Scientist: The target is an antibiotic biosynthesis monooxygenase from Actinomycetes: MILRLWRGWTDPDLTAAYEELLTGRIAPAIMARGIPGLHDLTVLRRHPQELDPAEGGEVLTAMTFADLDAVAAFTGGDPRASVVPPAARALLTRFDAHSQHYTTVQRFGG

The starting design is an 81-residue minibinder: SEELREAIRIARDRLTEREREVLRAYFRSPALRRAFEAILRRLGGDPEAVAEIIIENVRWLLDLFGNDEEGLRKLLEILSR

The two are predicted to dock like this:
Amino acid sequence: MILRLWRGWTDPDLTAAYEELLTGRIAPAIMARGIPGLHDLTVLRRHPQELDPAEGGEVLTAMTFADLDAVAAFTGGDPRASVVPPAARALLTRFDAHSQHYTTVQRFGG
Amino acid sequence: SEELREAIRIARDRLTEREREVLRAYFRSPALRRAFEAILRRLGGDPEAVAEIIIENVRWLLDLFGNDEEGLRKLLEILSR
Repeated sequence: MILRLWRGWTDPDLTAAYEELLTGRIAPAIMARGIPGLHDLTVLRRHPQELDPAEGGEVLTAMTFADLDAVAAFTGGDPRASVVPPAARALLTRFDAHSQHYTTVQRFGG
Repeated sequence: SEELREAIRIARDRLTEREREVLRAYFRSPALRRAFEAILRRLGGDPEAVAEIIIENVRWLLDLFGNDEEGLRKLLEILSR
């Protein structure tokens, strides 16, 4: 199991628009592709209290894949490559140049 | 806004008929219109600049679904939600 993380930042007044685009269009489209080994996609907002008031919003996309081959299928080649839709790029002030990948060592459930 | 309508018109004139189906479905959503109004403001109210982003986004979506008829049908279903 591979956890793929990617962060984007927006100006404070644009975070809601970016989240709406991501949850309403981008993420549903990605999941609808039916990529073998892509299990889920979670959109997370960093708590604003952890950011300076002048900083924009930080939004994390977390995806789980069966393996790195499934990640490469999603990216079209290099697993580390970011997948940034043009509309999302237009709203973001910065974003991770590369996604981070973590192998699940062990999961403890509660 | 009048600038967003102009951007959509410019994009439409540069797209193929298949791409125009995606464009029409995409902008039926008031939420997506609001997102592109935000993009328009960030780009200084420039309809030409926004039109380029609309075109690239439509093509990105079609590429995501394999640029075939089944992929187009799935994409239009998603956009109708």

How does it sit?

Colleague: The structures and the effects of substitutions are all computed, not measured. Binder helix 3 runs from target Glu20 and Arg25 across to Ala87, Ala90 and Leu91. Helix 4 covers target Pro85 and Pro86 and reaches Ala29 through Arg33, while helices 2 and 5 both meet target Arg25. This design is the running best to begin with.

Scientist: Binder Tyr26 rests against target Arg25, Arg42 bonds to target Asp11 and the Ala90 backbone, and Trp60 covers target Pro85 and Pro86. Is the p.Tyr26Asp + p.Arg42Val + p.Trp60Val mutant worse at binding than the running best?

Colleague: No, they're predicted to be comparable, so the start stays. Asp26 forms a salt bridge with target Arg25, Val42 trades its polar contacts for target Leu14, and Val60 keeps only target Pro86. Gains may offset losses, but the effects can't be separated.

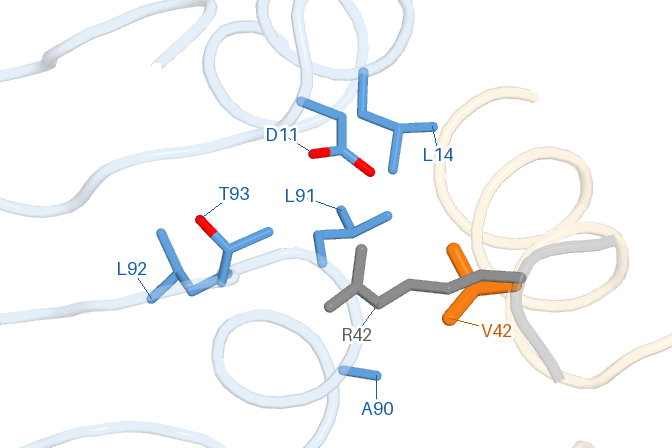
The p.Arg42Val site, with the old side chain gray, the new one orange, and target residues including Asp11, Leu14 and Ala90 blue. These views use one predicted model apiece and draw its polar contacts as dashes; a bond that most other predictions lack is treated as absent in the text.

Scientist: Binder Ile53, in helix 4, lies against target Ala90. Say whether p.Ile53Ser raises binding.

Colleague: It doesn't; it lowers predicted binding. Serine loses that contact and only grazes target Pro86. It is probably too small and polar for this nonpolar patch.

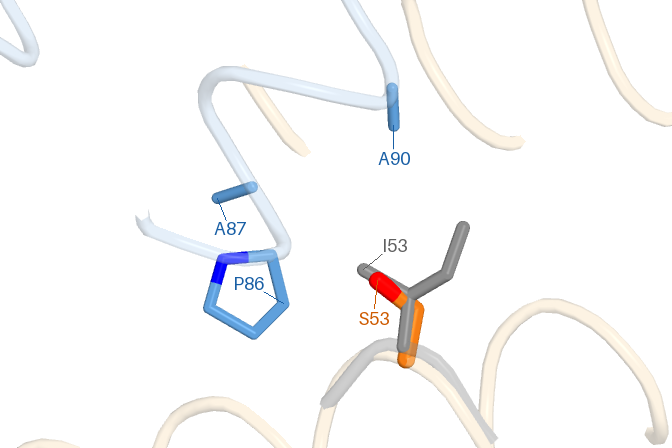
The p.Ile53Ser site with target Pro86, Ala87 and Ala90.

Scientist: Binder Arg34, in helix 3, forms a salt bridge with target Glu20. Explain briefly how p.Arg34Met changes binding.

Colleague: It leaves predicted binding as is. Methionine finds no stable partner, while binder Tyr26 gains a backbone hydrogen bond with target Arg25. The salt bridge seems dispensable.

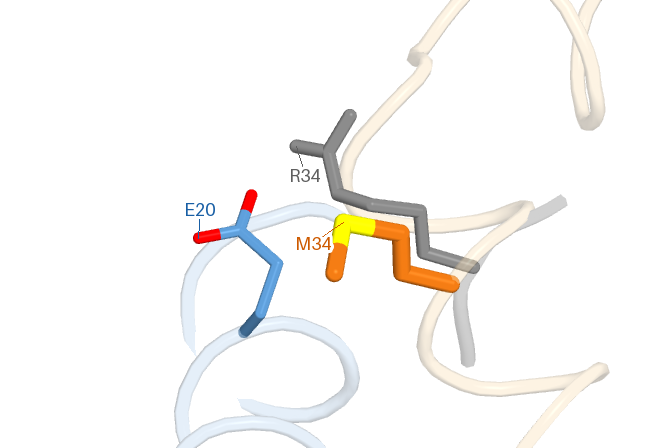
The p.Arg34Met site with target Glu20.

Scientist: Binder Ile78, in helix 5, sits on target Pro28 and Ala32. Suppose p.Ile78Lys were present. Would this become a poorer binder?

Colleague: Yes, a poorer one is predicted. The mutant can't be placed reliably, so its contacts are unknown. A charge is plausibly unwelcome against proline and alanine.

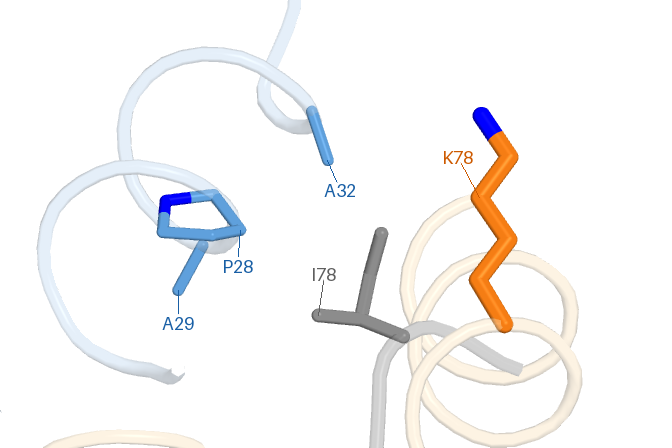
The p.Ile78Lys site with target Pro28, Ala29 and Ala32.

Scientist: Binder Phe65, in helix 4, covers target Ala29 and Ala32. Would p.Phe65Val make the binder better?

Colleague: Probably not; predicted binding looks unchanged. Valine just brushes target Ala29, while binder Trp60 picks up target Ile26 and binder Asn57 loses its hydrogen bond. The ring appears unnecessary, perhaps because neighboring packing adjusts.

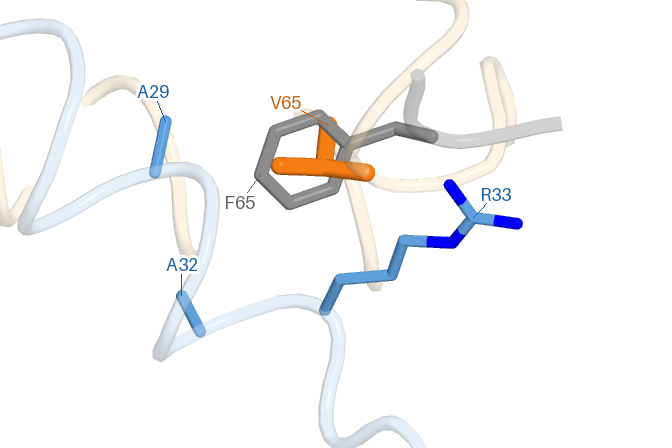
The p.Phe65Val site with target Ala29, Ala32 and Arg33.

Scientist: Binder Ile39, in helix 3, nestles among target Ala87, Ala90 and Leu91. Is the p.Ile39Arg mutant worse at binding than the running best?

Colleague: Yes, far worse in the prediction. No trustworthy arrangement emerges, but a long, charged side chain probably can't fit this hydrophobic patch while staying hydrated.

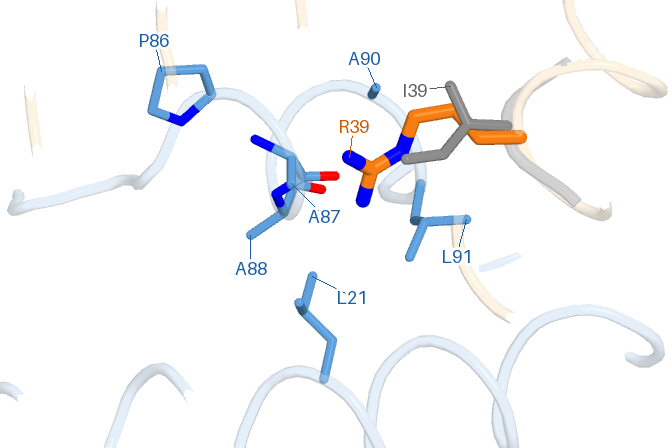
The p.Ile39Arg mutant laid onto the earlier design's pose, with target Ala87, Ala90 and Leu91.

Scientist: Binder Ala38, next door, lightly touches target Leu14, Ala17 and Leu91. Say whether p.Ala38Trp raises binding.

Colleague: It doesn't; computed binding falls. Tryptophan lies against target Asp13 and Leu14, and binder Leu79 loses its backbone hydrogen bond with target Arg25. The bulky ring may nudge the binder out of position.

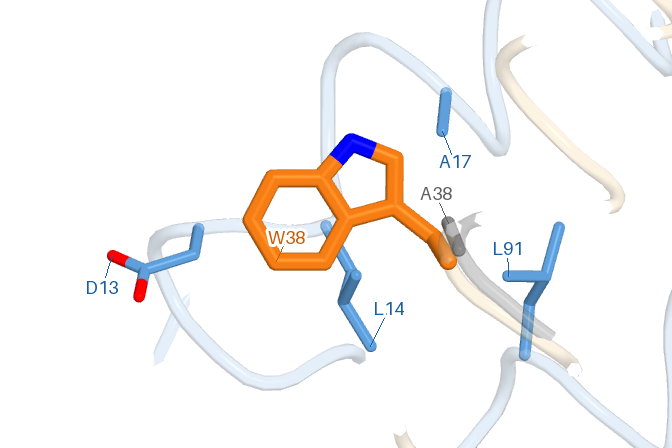
The p.Ala38Trp site with target Asp13, Leu14, Ala17 and Leu91.

Scientist: Binder Arg34 pairs with target Glu20, Asn57 hydrogen-bonds to the target Ala87 backbone, and Ile78 meets target Pro28 and Ala32. How does p.Arg34Tyr + p.Asn57Arg + p.Ile78Ala change binding?

Colleague: It erodes predicted binding severely. The placement is too uncertain to read contacts from. Crowding at binder position 57 or lost packing at 78 could contribute, but no single substitution can be blamed.

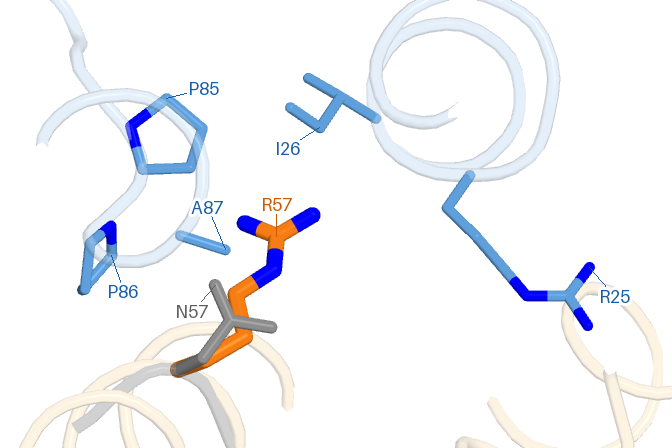
The p.Asn57Arg site, with the mutant laid onto the earlier design's pose, near target Pro85, Pro86 and Ala87.

Scientist: Suppose p.Asn57Val were present, replacing that helix 4 hydrogen-bond partner of target Ala87. Would this become a poorer binder?

Colleague: Yes, it's expected to be poorer. Valine contacts target Pro86 and Ala87, but its side chain can't hydrogen-bond, and binder Leu79 loses its bond to target Arg25. Covering a backbone polar group with a nonpolar side chain may be the cost.

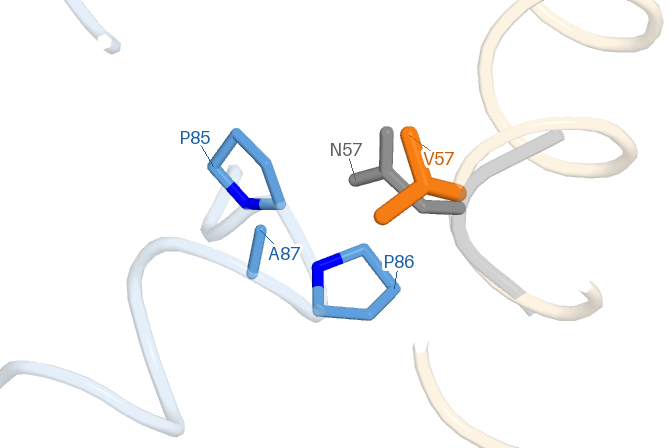
The p.Asn57Val site with target Pro85, Pro86 and Ala87.

Scientist: Take binder Arg34 again, the partner of target Glu20. Would p.Arg34Ala make the binder better?

Colleague: Probably not; modelled binding looks unchanged. Alanine makes no lasting target contact. As with methionine, the salt bridge isn't missed, perhaps because water competes for both charges.

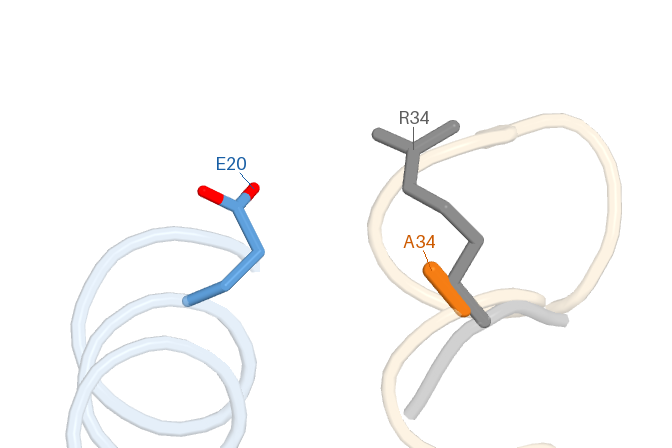
The p.Arg34Ala site with target Glu20.

Scientist: Binder Leu32, in helix 3, leans on target Arg25. Is the p.Leu32Met mutant worse at binding than the running best?

Colleague: No, it's predicted to be far better, and it becomes the running best. Methionine keeps target Arg25 and also reaches Leu21. Binder Tyr26 gains a backbone hydrogen bond with target Arg25, though binder Asn57 loses its bond to target Ala87. The flexible, unbranched side chain probably reaches hydrophobic surface that leucine can't.

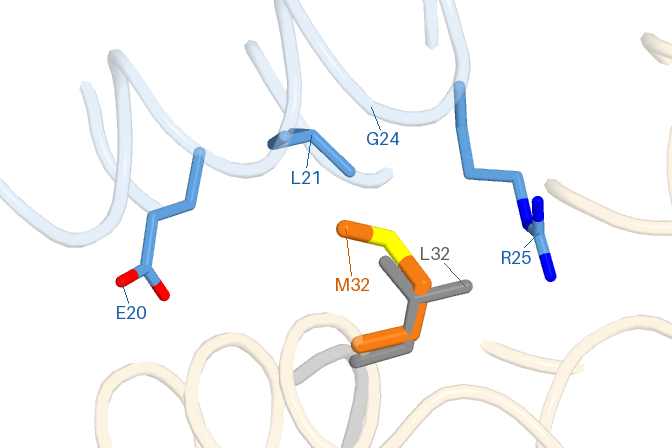
The p.Leu32Met site with target Glu20, Leu21 and Arg25.

Scientist: Binder Phe36, a turn further along, rests on target Ala87. Say whether p.Phe36Leu raises binding.

Colleague: It doesn't; it lowers predicted binding sharply. Leucine has no consistent target contact, and binder Leu64 loses target Ala29 and Ile30. New hydrogen bonds elsewhere don't compensate. The ring may both touch the target and brace the binder's helices.

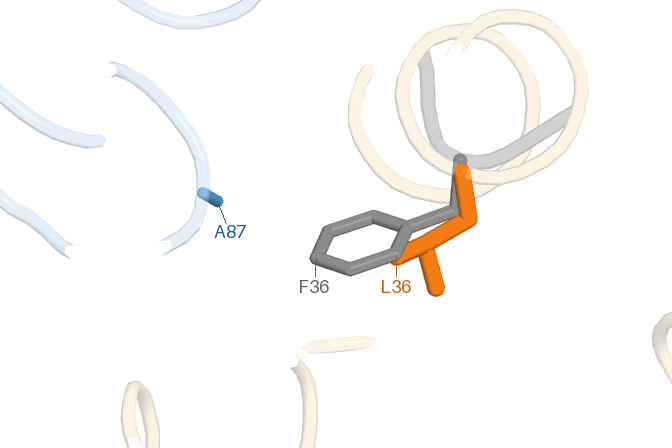
The p.Phe36Leu site with target Ala87.

Scientist: Binder Asn57 now only skims target Pro86 and Ala87. Explain how p.Asn57Glu changes binding.

Colleague: It boosts predicted binding, and joins Met32 in the running best. Glutamate lies against target Ala87 and hydrogen-bonds to its backbone, probably helped by its extra length. Binder Ile53 also gains target Pro86, and binder Ala25 a backbone hydrogen bond with target Arg25.

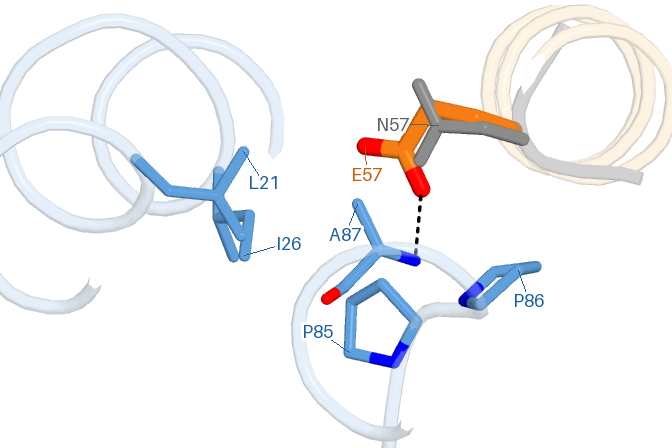
The p.Asn57Glu site with target Pro85, Pro86 and Ala87.

Scientist: Binder Ile78 still sits on target Pro28 and Ala32. Suppose p.Ile78Tyr were present. Would this become a poorer binder?

Colleague: Yes, poorer by prediction. Tyrosine keeps those partners, adds target Arg25 and Ala29, and hydrogen-bonds to the target backbone at Gly24 and Arg25. These richer contacts don't explain the decline.

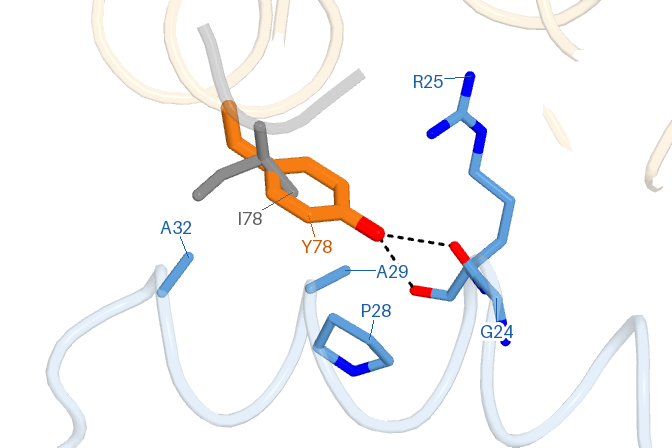
The p.Ile78Tyr site with target Gly24, Arg25, Pro28 and Ala32.

Scientist: At that same contact with target Pro28 and Ala32, would p.Ile78Val make the binder better?

Colleague: Probably, yes; predicted binding improves, and Val78 is carried forward with Met32 and Glu57. Its partners are unchanged, so contacts offer no explanation. A slightly smaller nonpolar side chain may simply sit more comfortably.

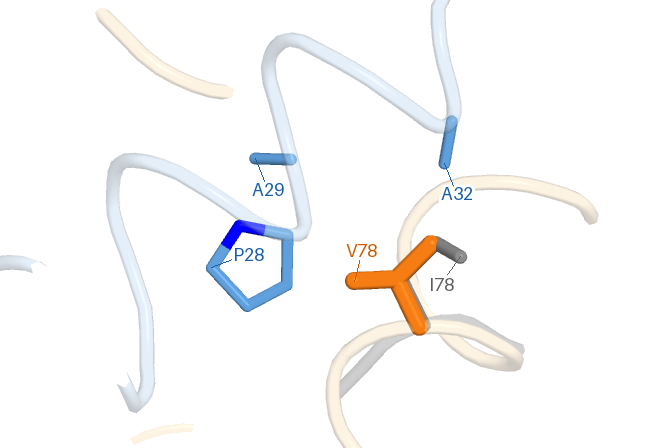
The p.Ile78Val site with target Pro28, Ala29 and Ala32.

Scientist: Binder Ala38 still grazes target Leu14, Ala17 and Leu91. Is the p.Ala38Leu mutant worse at binding than the running best?

Colleague: No, they're computed to be comparable, so alanine stays. Leucine settles against target Leu14, while binder Val78 loses target Ala32. Taken with tryptophan, this suggests that added bulk here buys nothing.

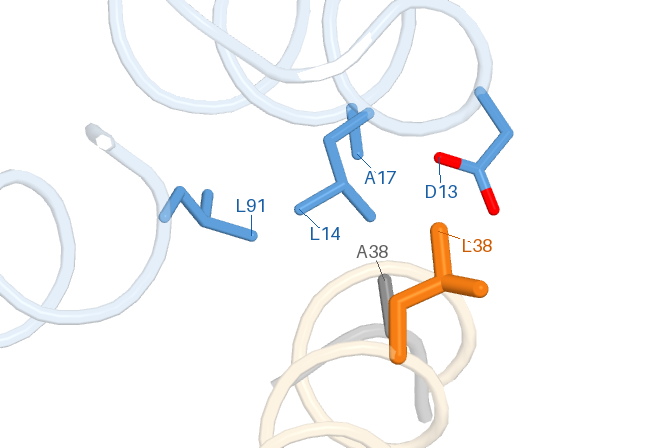
The p.Ala38Leu site with target Leu14, Ala17 and Leu91.

Scientist: Binder Tyr26 meets target Arg25 through packing and a backbone hydrogen bond, Ala35 brushes target Ala17 and Leu91, and Glu57 bonds to the target Ala87 backbone. Say whether p.Tyr26Phe + p.Ala35Val + p.Glu57Gln raises binding.

Colleague: It does in the prediction, and all three are kept. Phe26 preserves the contacts with target Arg25, and Val35 fits against target Ala17, Glu20 and Leu21. Gln57 retains the hydrogen bond and adds target Pro86, which binder Ile53 gives up. Binder Trp60 also gains target Ile26. Fuller packing may be the reason, but no substitution can be credited alone.

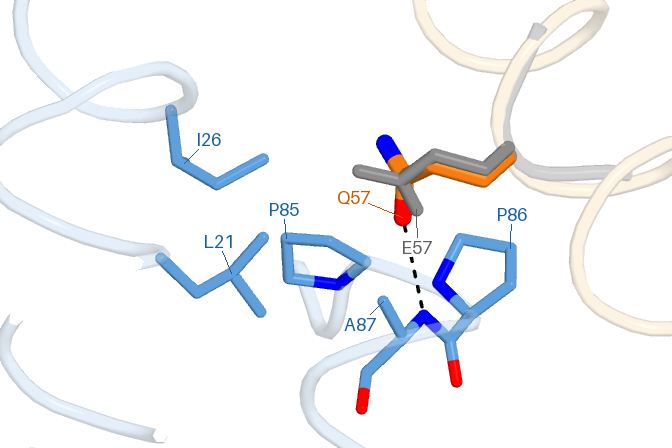
The p.Glu57Gln site with target Pro85, Pro86 and Ala87.

Scientist: Which design ranks highest overall?

Colleague: The one carrying p.Tyr26Phe + p.Leu32Met + p.Ala35Val + p.Asn57Gln + p.Ile78Val. Its interface is confidently modelled, and it is predicted to bind far better than the start: SEELREAIRIARDRLTEREREVLRAFFRSPAMRRVFEAILRRLGGDPEAVAEIIIEQVRWLLDLFGNDEEGLRKLLEVLSR

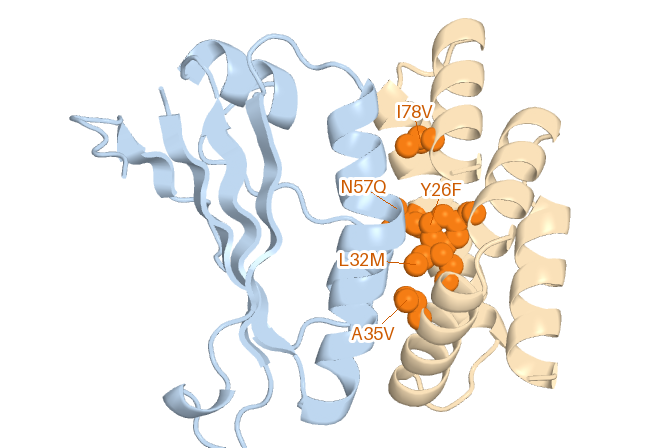
The whole final complex, with the target pale blue, the binder pale orange and the side chains that differ from the start as orange spheres.

Scientist: So what does this target want from a binder?

Colleague: The predictions favor closely fitted nonpolar side chains. On binder helix 3, that means methionine at 32 reaching target Leu21 and Arg25, phenylalanine at 36 over target Ala87, and isoleucine at 39 among target Ala87, Ala90 and Leu91. Binder position 53 suits a hydrophobic residue against target Ala90, and 78 a compact valine against target Pro28 and Ala32.

At binder position 57, they favor a polar side chain long enough to hydrogen-bond to the target Ala87 backbone. Glutamate helps on its own, while Gln57, Phe26 and Val35 are supported only as a group. Binder positions 34 and 65 tolerate the single substitutions tried.

The predictions argue against a positive charge at binder position 39 or 78, large rings at 38 or 78, leucine at 36, serine at 53 and valine at 57. On this surface, fit appears to matter more than extra contacts.